Designing an antibody Fv against a NUDIX hydrolase

The target is a NUDIX hydrolase from Burkholderiaceae.

Target sequence: MKDRATAVCWKGNQILLVAKVRSKWSLPGGKPERGEQMVDAAIREVQEETRLVIKRPRLACLFVDPRAAHHVFEVDVHLNAVAKPSNEIKHCLWVMPDQISTLRTSSGTREIIELVARMRRSSPPAS

Starting binder, with its heavy and light chains each numbered sequentially: VH: EVQLVESGGGVVQPGGSLRLSCAASGFTVSKSIMHWVRQAPGKGLEWVSVIIPRGDRIYYADSVKGRFSISRDDSKNSLYLQMNSLRTEDTALYYCAKNDVIEGRFFWVFLPALAVWGQGTTVTVSS VL: QSVLTQPPSASGTPGQRVTISCSGSSSYSWIYYVNWYQQLPGTAPKLLIYSTSNRDSGVPDRFSGSKSGTSASLAISGLQSEDEADYYCAAYYDFGNAVFGGGTKLTVL

In silico complex, binder last:
Amino acid sequence: MKDRATAVCWKGNQILLVAKVRSKWSLPGGKPERGEQMVDAAIREVQEETRLVIKRPRLACLFVDPRAAHHVFEVDVHLNAVAKPSNEIKHCLWVMPDQISTLRTSSGTREIIELVARMRRSSPPAS
Amino acid sequence: EVQLVESGGGVVQPGGSLRLSCAASGFTVSKSIMHWVRQAPGKGLEWVSVIIPRGDRIYYADSVKGRFSISRDDSKNSLYLQMNSLRTEDTALYYCAKNDVIEGRFFWVFLPALAVWGQGTTVTVSS
Amino acid sequence: QSVLTQPPSASGTPGQRVTISCSGSSSYSWIYYVNWYQQLPGTAPKLLIYSTSNRDSGVPDRFSGSKSGTSASLAISGLQSEDEADYYCAAYYDFGNAVFGGGTKLTVL
């Protein structure tokens, strides 16, 4: 199991997704470099993959599934922000969370988005 | 009922060592994010260390790096803090604390909030 | 030394509304998710508010949290004598970097 820094970038009510050639849509993110704090890994991966410079992302949760432990960060970007595919990423897409079911994503990506969208609107159950 | 009980505090001279224990009941320590937090007499709360359930993800406050070591024993359902090279500024009440968790069928979500605290164990470092 | 700044004290009389602020400093201190803890004299801290505005289970609704810009606030309405305590805000930059505010001593007059 691997730790990943995973970023939920909000442009208004839309979330940024990325895809490599012929791959499922995913949230921007990746593994930290040696000695790198997870928050800094999230900032770096968003910039490397989408050219967006994000500031002051906030820790939302640790989401653990069989494949990875996602350190999930959220950030709001300007309404005029433009994501540009970079590095190994071929496509960037801004979507409403309720449109996720129309896209090919992993179950983990879908679960993270649903959780974070609920937290943005309301609290998750405490129990 | 979820409970945390700290022990192992005492009086030591500067340069000495102590090992603190935190016995947990009502949940499994190895599946939880666990922290040590301290409070110097008449002062505020200071975060000390965290251990994250997927093995070796351990972090320390700068003030204790290289001197303190956090660990757990799954067979005793207990968390530990080994404190070496103690200084007078380490004098404090030491709490263990647990993050809130939401368990799904195939995933776990840990929230960045300390939902459960022990009552603390006192460490006094004086000549 | 604290990245999160709180007033060192606050006071009010029973029935009043009191607010306690928490603000970040420097480029890494912009606050979006803040927790609030109550520490009654001689006791361990207790979680009141998580994720800025959500009350923990069993916390009375006279406790509320909010944020504006770079600042978060804990509000206590209908102040009661048992609310006399120290109050701490806290934030995580990540799970390996949690910080507490300096604390606010609330006195009920």

All structures and outcomes here are computed predictions, and none has been checked by measurement.

1. What would you expect from swapping light Y32R into CDR-L1? Expect roughly unchanged binding. Both side chains rest against target R58. The arginine adds a salt bridge to target D76 and contact with P125, but also sits near the target's positive R58 and R120. Attraction and repulsion may cancel, and the starting design remains the running best.

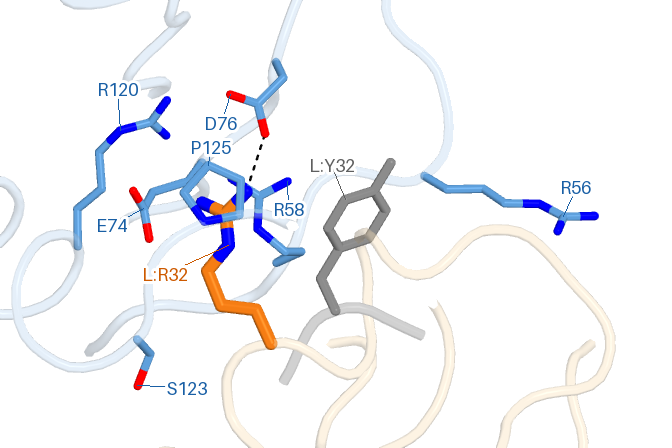
Light Y32R near target R58, D76 and R120, with the old side chain gray, the new one orange and target residues blue. Each close-up shows one of several predicted models, with close polar atoms joined by dashes; the text goes by what most predictions agree on, which may be fewer bonds.

2. What is heavy I33Y + F106Y likely to do to binding? Likely diminish it, so both swaps are dropped. Heavy 33 still meets target L62, and heavy 106 still only grazes the target. Elsewhere, heavy R57 trades its salt bridge with target D3 for contacts with P32, E36 and M38, and light D94 leaves target F73. That rearrangement may be the cost, though neither swap can be singled out.

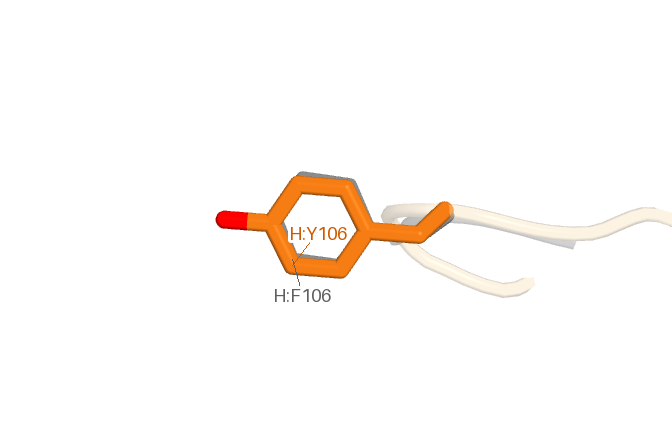
Heavy F106Y, with no target residue near enough to draw.

3. Does heavy F107L, in CDR-H3, make a better or a worse binder? A worse one, by prediction, and it is discarded. Phenylalanine spans target F63, D65 and the helix residue E111. Leucine keeps the first two but loses E111, suggesting that this position needs enough reach to meet the helix.

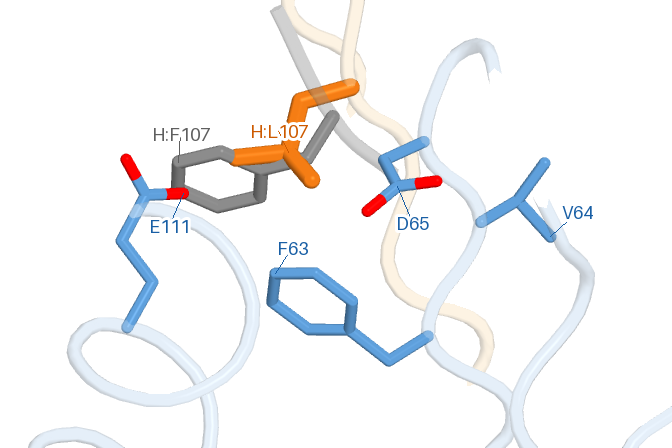
Heavy F107L beside target F63, D65 and E111.

4. Is heavy I52N an upgrade over the running best? No, it is a predicted sideways move and is not kept. This CDR-H2 isoleucine only brushes target L62 and H71, and asparagine makes no lasting contact, so there was probably little to lose. Nearby changes look mixed: heavy R54 gains a hydrogen bond to the backbone of target M1, while heavy D56 approaches the similarly charged target D3.

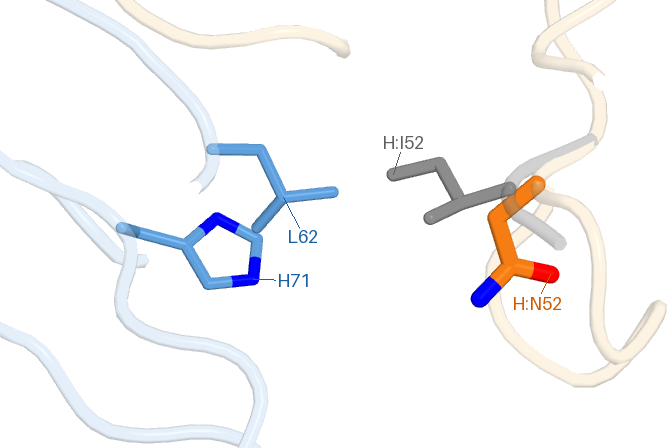
Heavy I52N near target L62 and H71.

5. Does heavy F110I raise, lower or preserve binding? It raises predicted binding, and this variant becomes the running best. Isoleucine keeps this CDR-H3 position's backbone hydrogen bond and packing with target L62 but gives up V64, while light Y33 gains a hydrogen bond to target R58. Beta-branched residues favor extended backbones, so isoleucine may suit pairing with the target's strand.

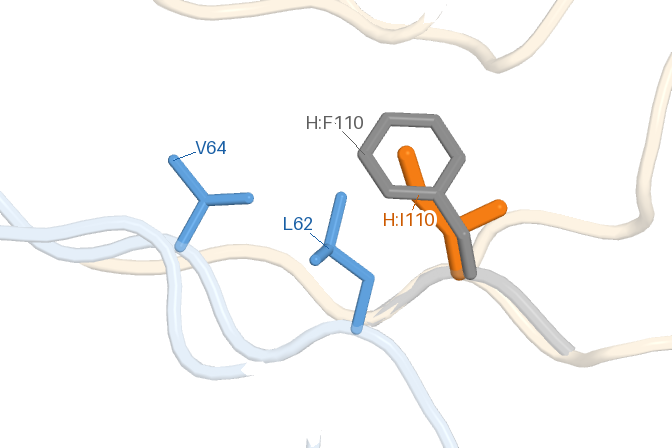
Heavy F110I beside target L62 and V64.

6. What should you expect if heavy F107Y is added? Expect about the same binding, so the phenylalanine stays. Tyrosine retains the contacts with target F63, D65 and E111 and adds a hydrogen bond to E111. That bond may only repay the cost of taking water away from the two polar groups.

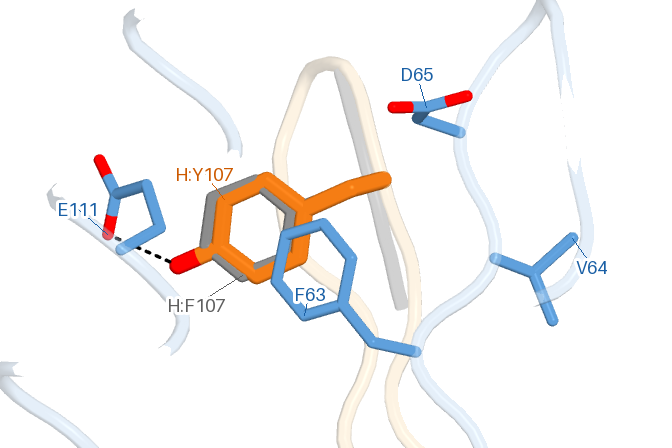
Heavy F107Y with target F63, D65 and E111.

7. How is light D94L likely to affect binding? It is predicted to weaken it sharply, and the swap is rejected. The CDR-L3 aspartate lies against target V39 and F73, hydrophobic neighbors that might seem to suit leucine. Yet the variant cannot be placed on the target with confidence, so its contacts offer no explanation.

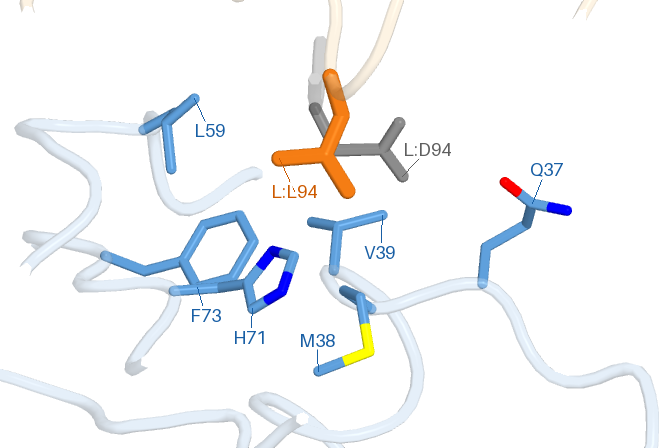
Light D94L near target Q37, V39 and F73.

8. Would light W30G leave the binder better or worse? Neither; predicted binding stays comparable, and the swap is not adopted. The CDR-L1 tryptophan leans on target R56, whereas glycine has no stable contact. Losing so large a ring at no clear cost suggests that this contact contributes little.

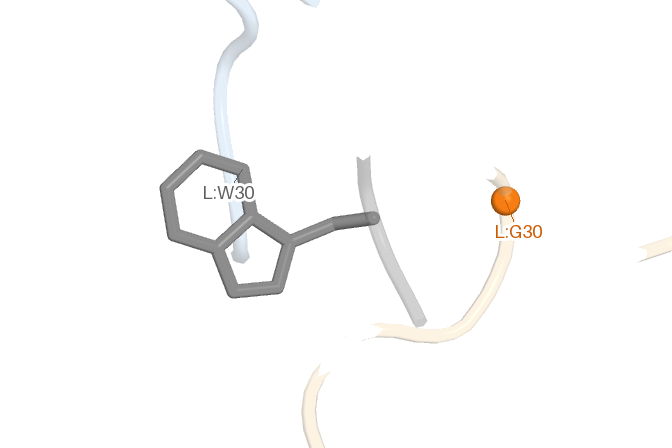
Light W30G, with the old binder overlaid on the new pose and no target residue close enough to show.

9. Is heavy L111W + light S53Q an upgrade? No, the computed result is about level, and the running best stands. Where leucine skims target A60 and C61, tryptophan settles against C61, L115 and M119. The glutamine turns a glancing contact into packing on target S123 and a hydrogen bond to the S122 backbone. Light S51 loses its hydrogen bond to target S123, which may offset these gains, but the two swaps cannot be judged separately.

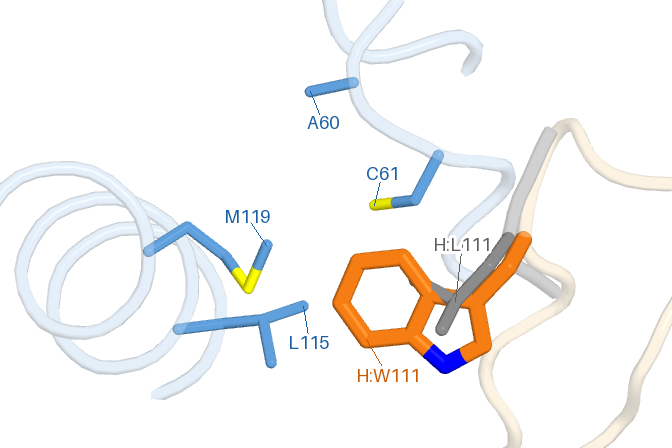
Heavy L111W among target A60, C61, L115 and M119.

10. Does light D94N raise, lower or preserve binding? It lowers predicted binding greatly, so the aspartate stays. Asparagine hydrogen-bonds to target Q37 instead of lying against V39 and F73. Heavy I33, R57 and P112 also lose their packing on target L62, D3 and A60, respectively. Both replacements at light 94 remove a negative charge, so the carboxylate may help hold the binding geometry, although it shows no salt bridge to the target.

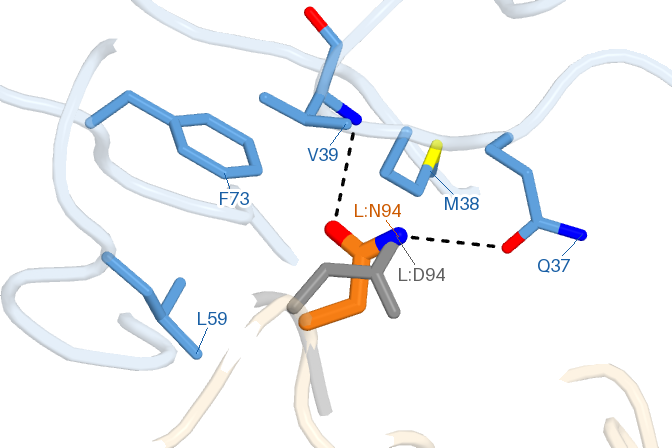
Light D94N beside target Q37, V39 and F73.

11. What would you expect from heavy W108Y + A113Y? Expect stronger binding, probably; the pair joins heavy F110I in the running best. Like the tryptophan, heavy Y108 touches target V64 and pairs with its backbone. Heavy 113 has no persistent target contact before or after. The contacts do not explain the gain, and neither swap can take sole credit.

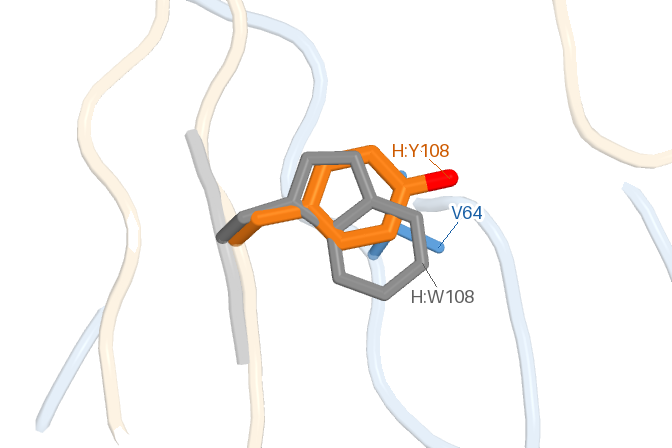
Heavy W108Y next to target V64.

12. What is heavy R54E likely to do to binding? Likely very little, and it is not carried forward. Arginine and glutamate both lie against target M1 and V64, while light K67 picks up a contact with target A126. Tolerance of a full reversal suggests that charge matters little at this CDR-H2 position.

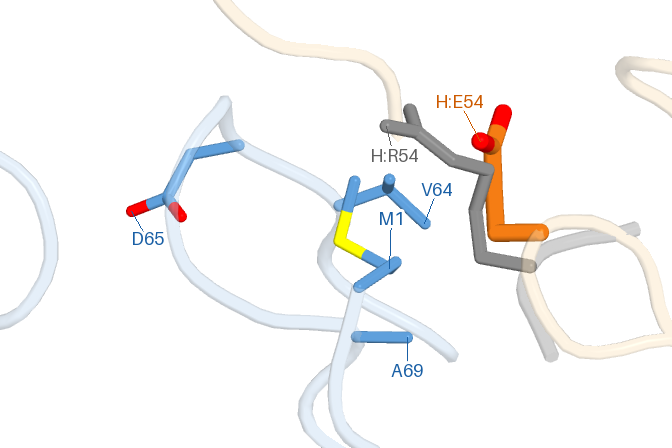
Heavy R54E near target M1, V64 and D65.

13. Does heavy Y108S + light F95Y give a better or a worse binder? A far worse one in the prediction, and both swaps are dropped. Serine keeps the backbone bond to target V64 but loses the packing there. Light Y95 retains target L59, C61 and L62 and adds a hydrogen bond to the L62 backbone. Meanwhile, heavy P53 leaves target L62 and light D94 leaves target V39. The missing ring, a hydroxyl crowding a hydrophobic site, or both could be responsible.

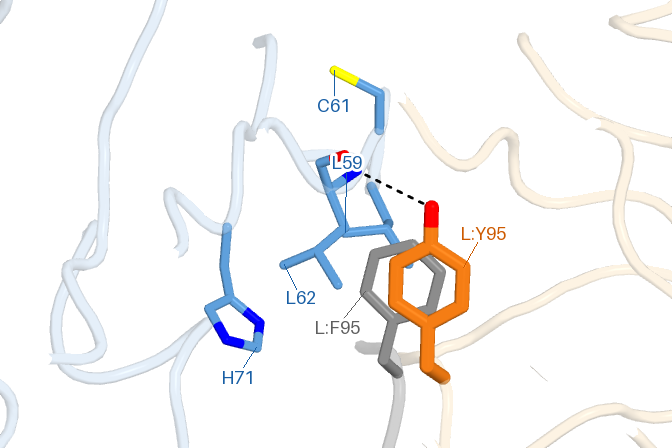
Light F95Y among target L59, C61, L62 and H71.

14. Is heavy F107R + light I31Y an upgrade over the running best? No, it is modelled as a sideways move and set aside. Arginine covers target F63, D65 and E111 as phenylalanine does and adds a salt bridge to E111, consistent with reach mattering here. The tyrosine loosens light 31's contact with target R56. Light Y33 also loses its packing on target E74, while light K67 gains target A126, so opposing effects may be hidden.

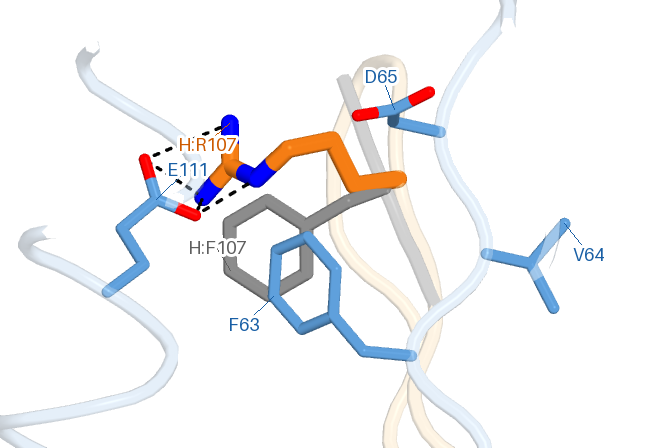
Heavy F107R beside target F63, D65 and E111.

15. Does light Y32H raise, lower or preserve binding? It roughly preserves predicted binding, leaving the running best unchanged. Tyrosine rests on target R58, which the smaller histidine hardly reaches. Since arginine is also tolerated here, this position seems undemanding.

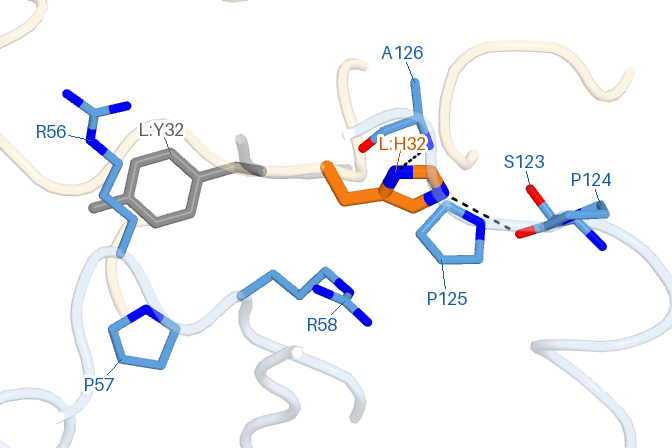
Light Y32H near target R56, R58 and P125.

The overall best design carries heavy W108Y + F110I + A113Y. It is predicted to bind far better than the start, with a confidently modelled interface.

Final sequence: VH: EVQLVESGGGVVQPGGSLRLSCAASGFTVSKSIMHWVRQAPGKGLEWVSVIIPRGDRIYYADSVKGRFSISRDDSKNSLYLQMNSLRTEDTALYYCAKNDVIEGRFFYVILPYLAVWGQGTTVTVSS VL: QSVLTQPPSASGTPGQRVTISCSGSSSYSWIYYVNWYQQLPGTAPKLLIYSTSNRDSGVPDRFSGSKSGTSASLAISGLQSEDEADYYCAAYYDFGNAVFGGGTKLTVL

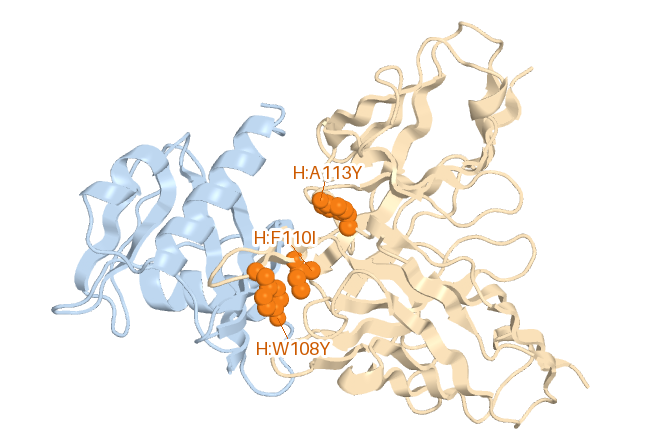
The final complex, with the target pale blue, the binder pale orange and the side chains changed from the start as orange spheres.

What does this target want from a binder? The predictions favor a CDR-H3 that runs along the target's L59 to D65 strand, with heavy 108 and 110 pairing backbone to backbone with target V64 and L62. They prefer isoleucine to phenylalanine at heavy 110 and favor tyrosines at heavy 108 and 113, tested only together. Heavy 107 appears to need a side chain long enough to reach target E111. Heavy V109 and P112 and light Y92 and F95 supply largely hydrophobic packing along the strand, while heavy R57 and light Y33 make polar links to target D3 and E74, though none of these was varied alone.

The predictions also favor keeping aspartate at light 94, where even asparagine is costly. They argue against leucine at heavy 107, heavy I33Y + F106Y, and heavy Y108S + light F95Y. Light 30 and 32 and heavy 52 and 54 look more forgiving, and an added hydrogen bond or salt bridge is no guarantee of better predicted binding.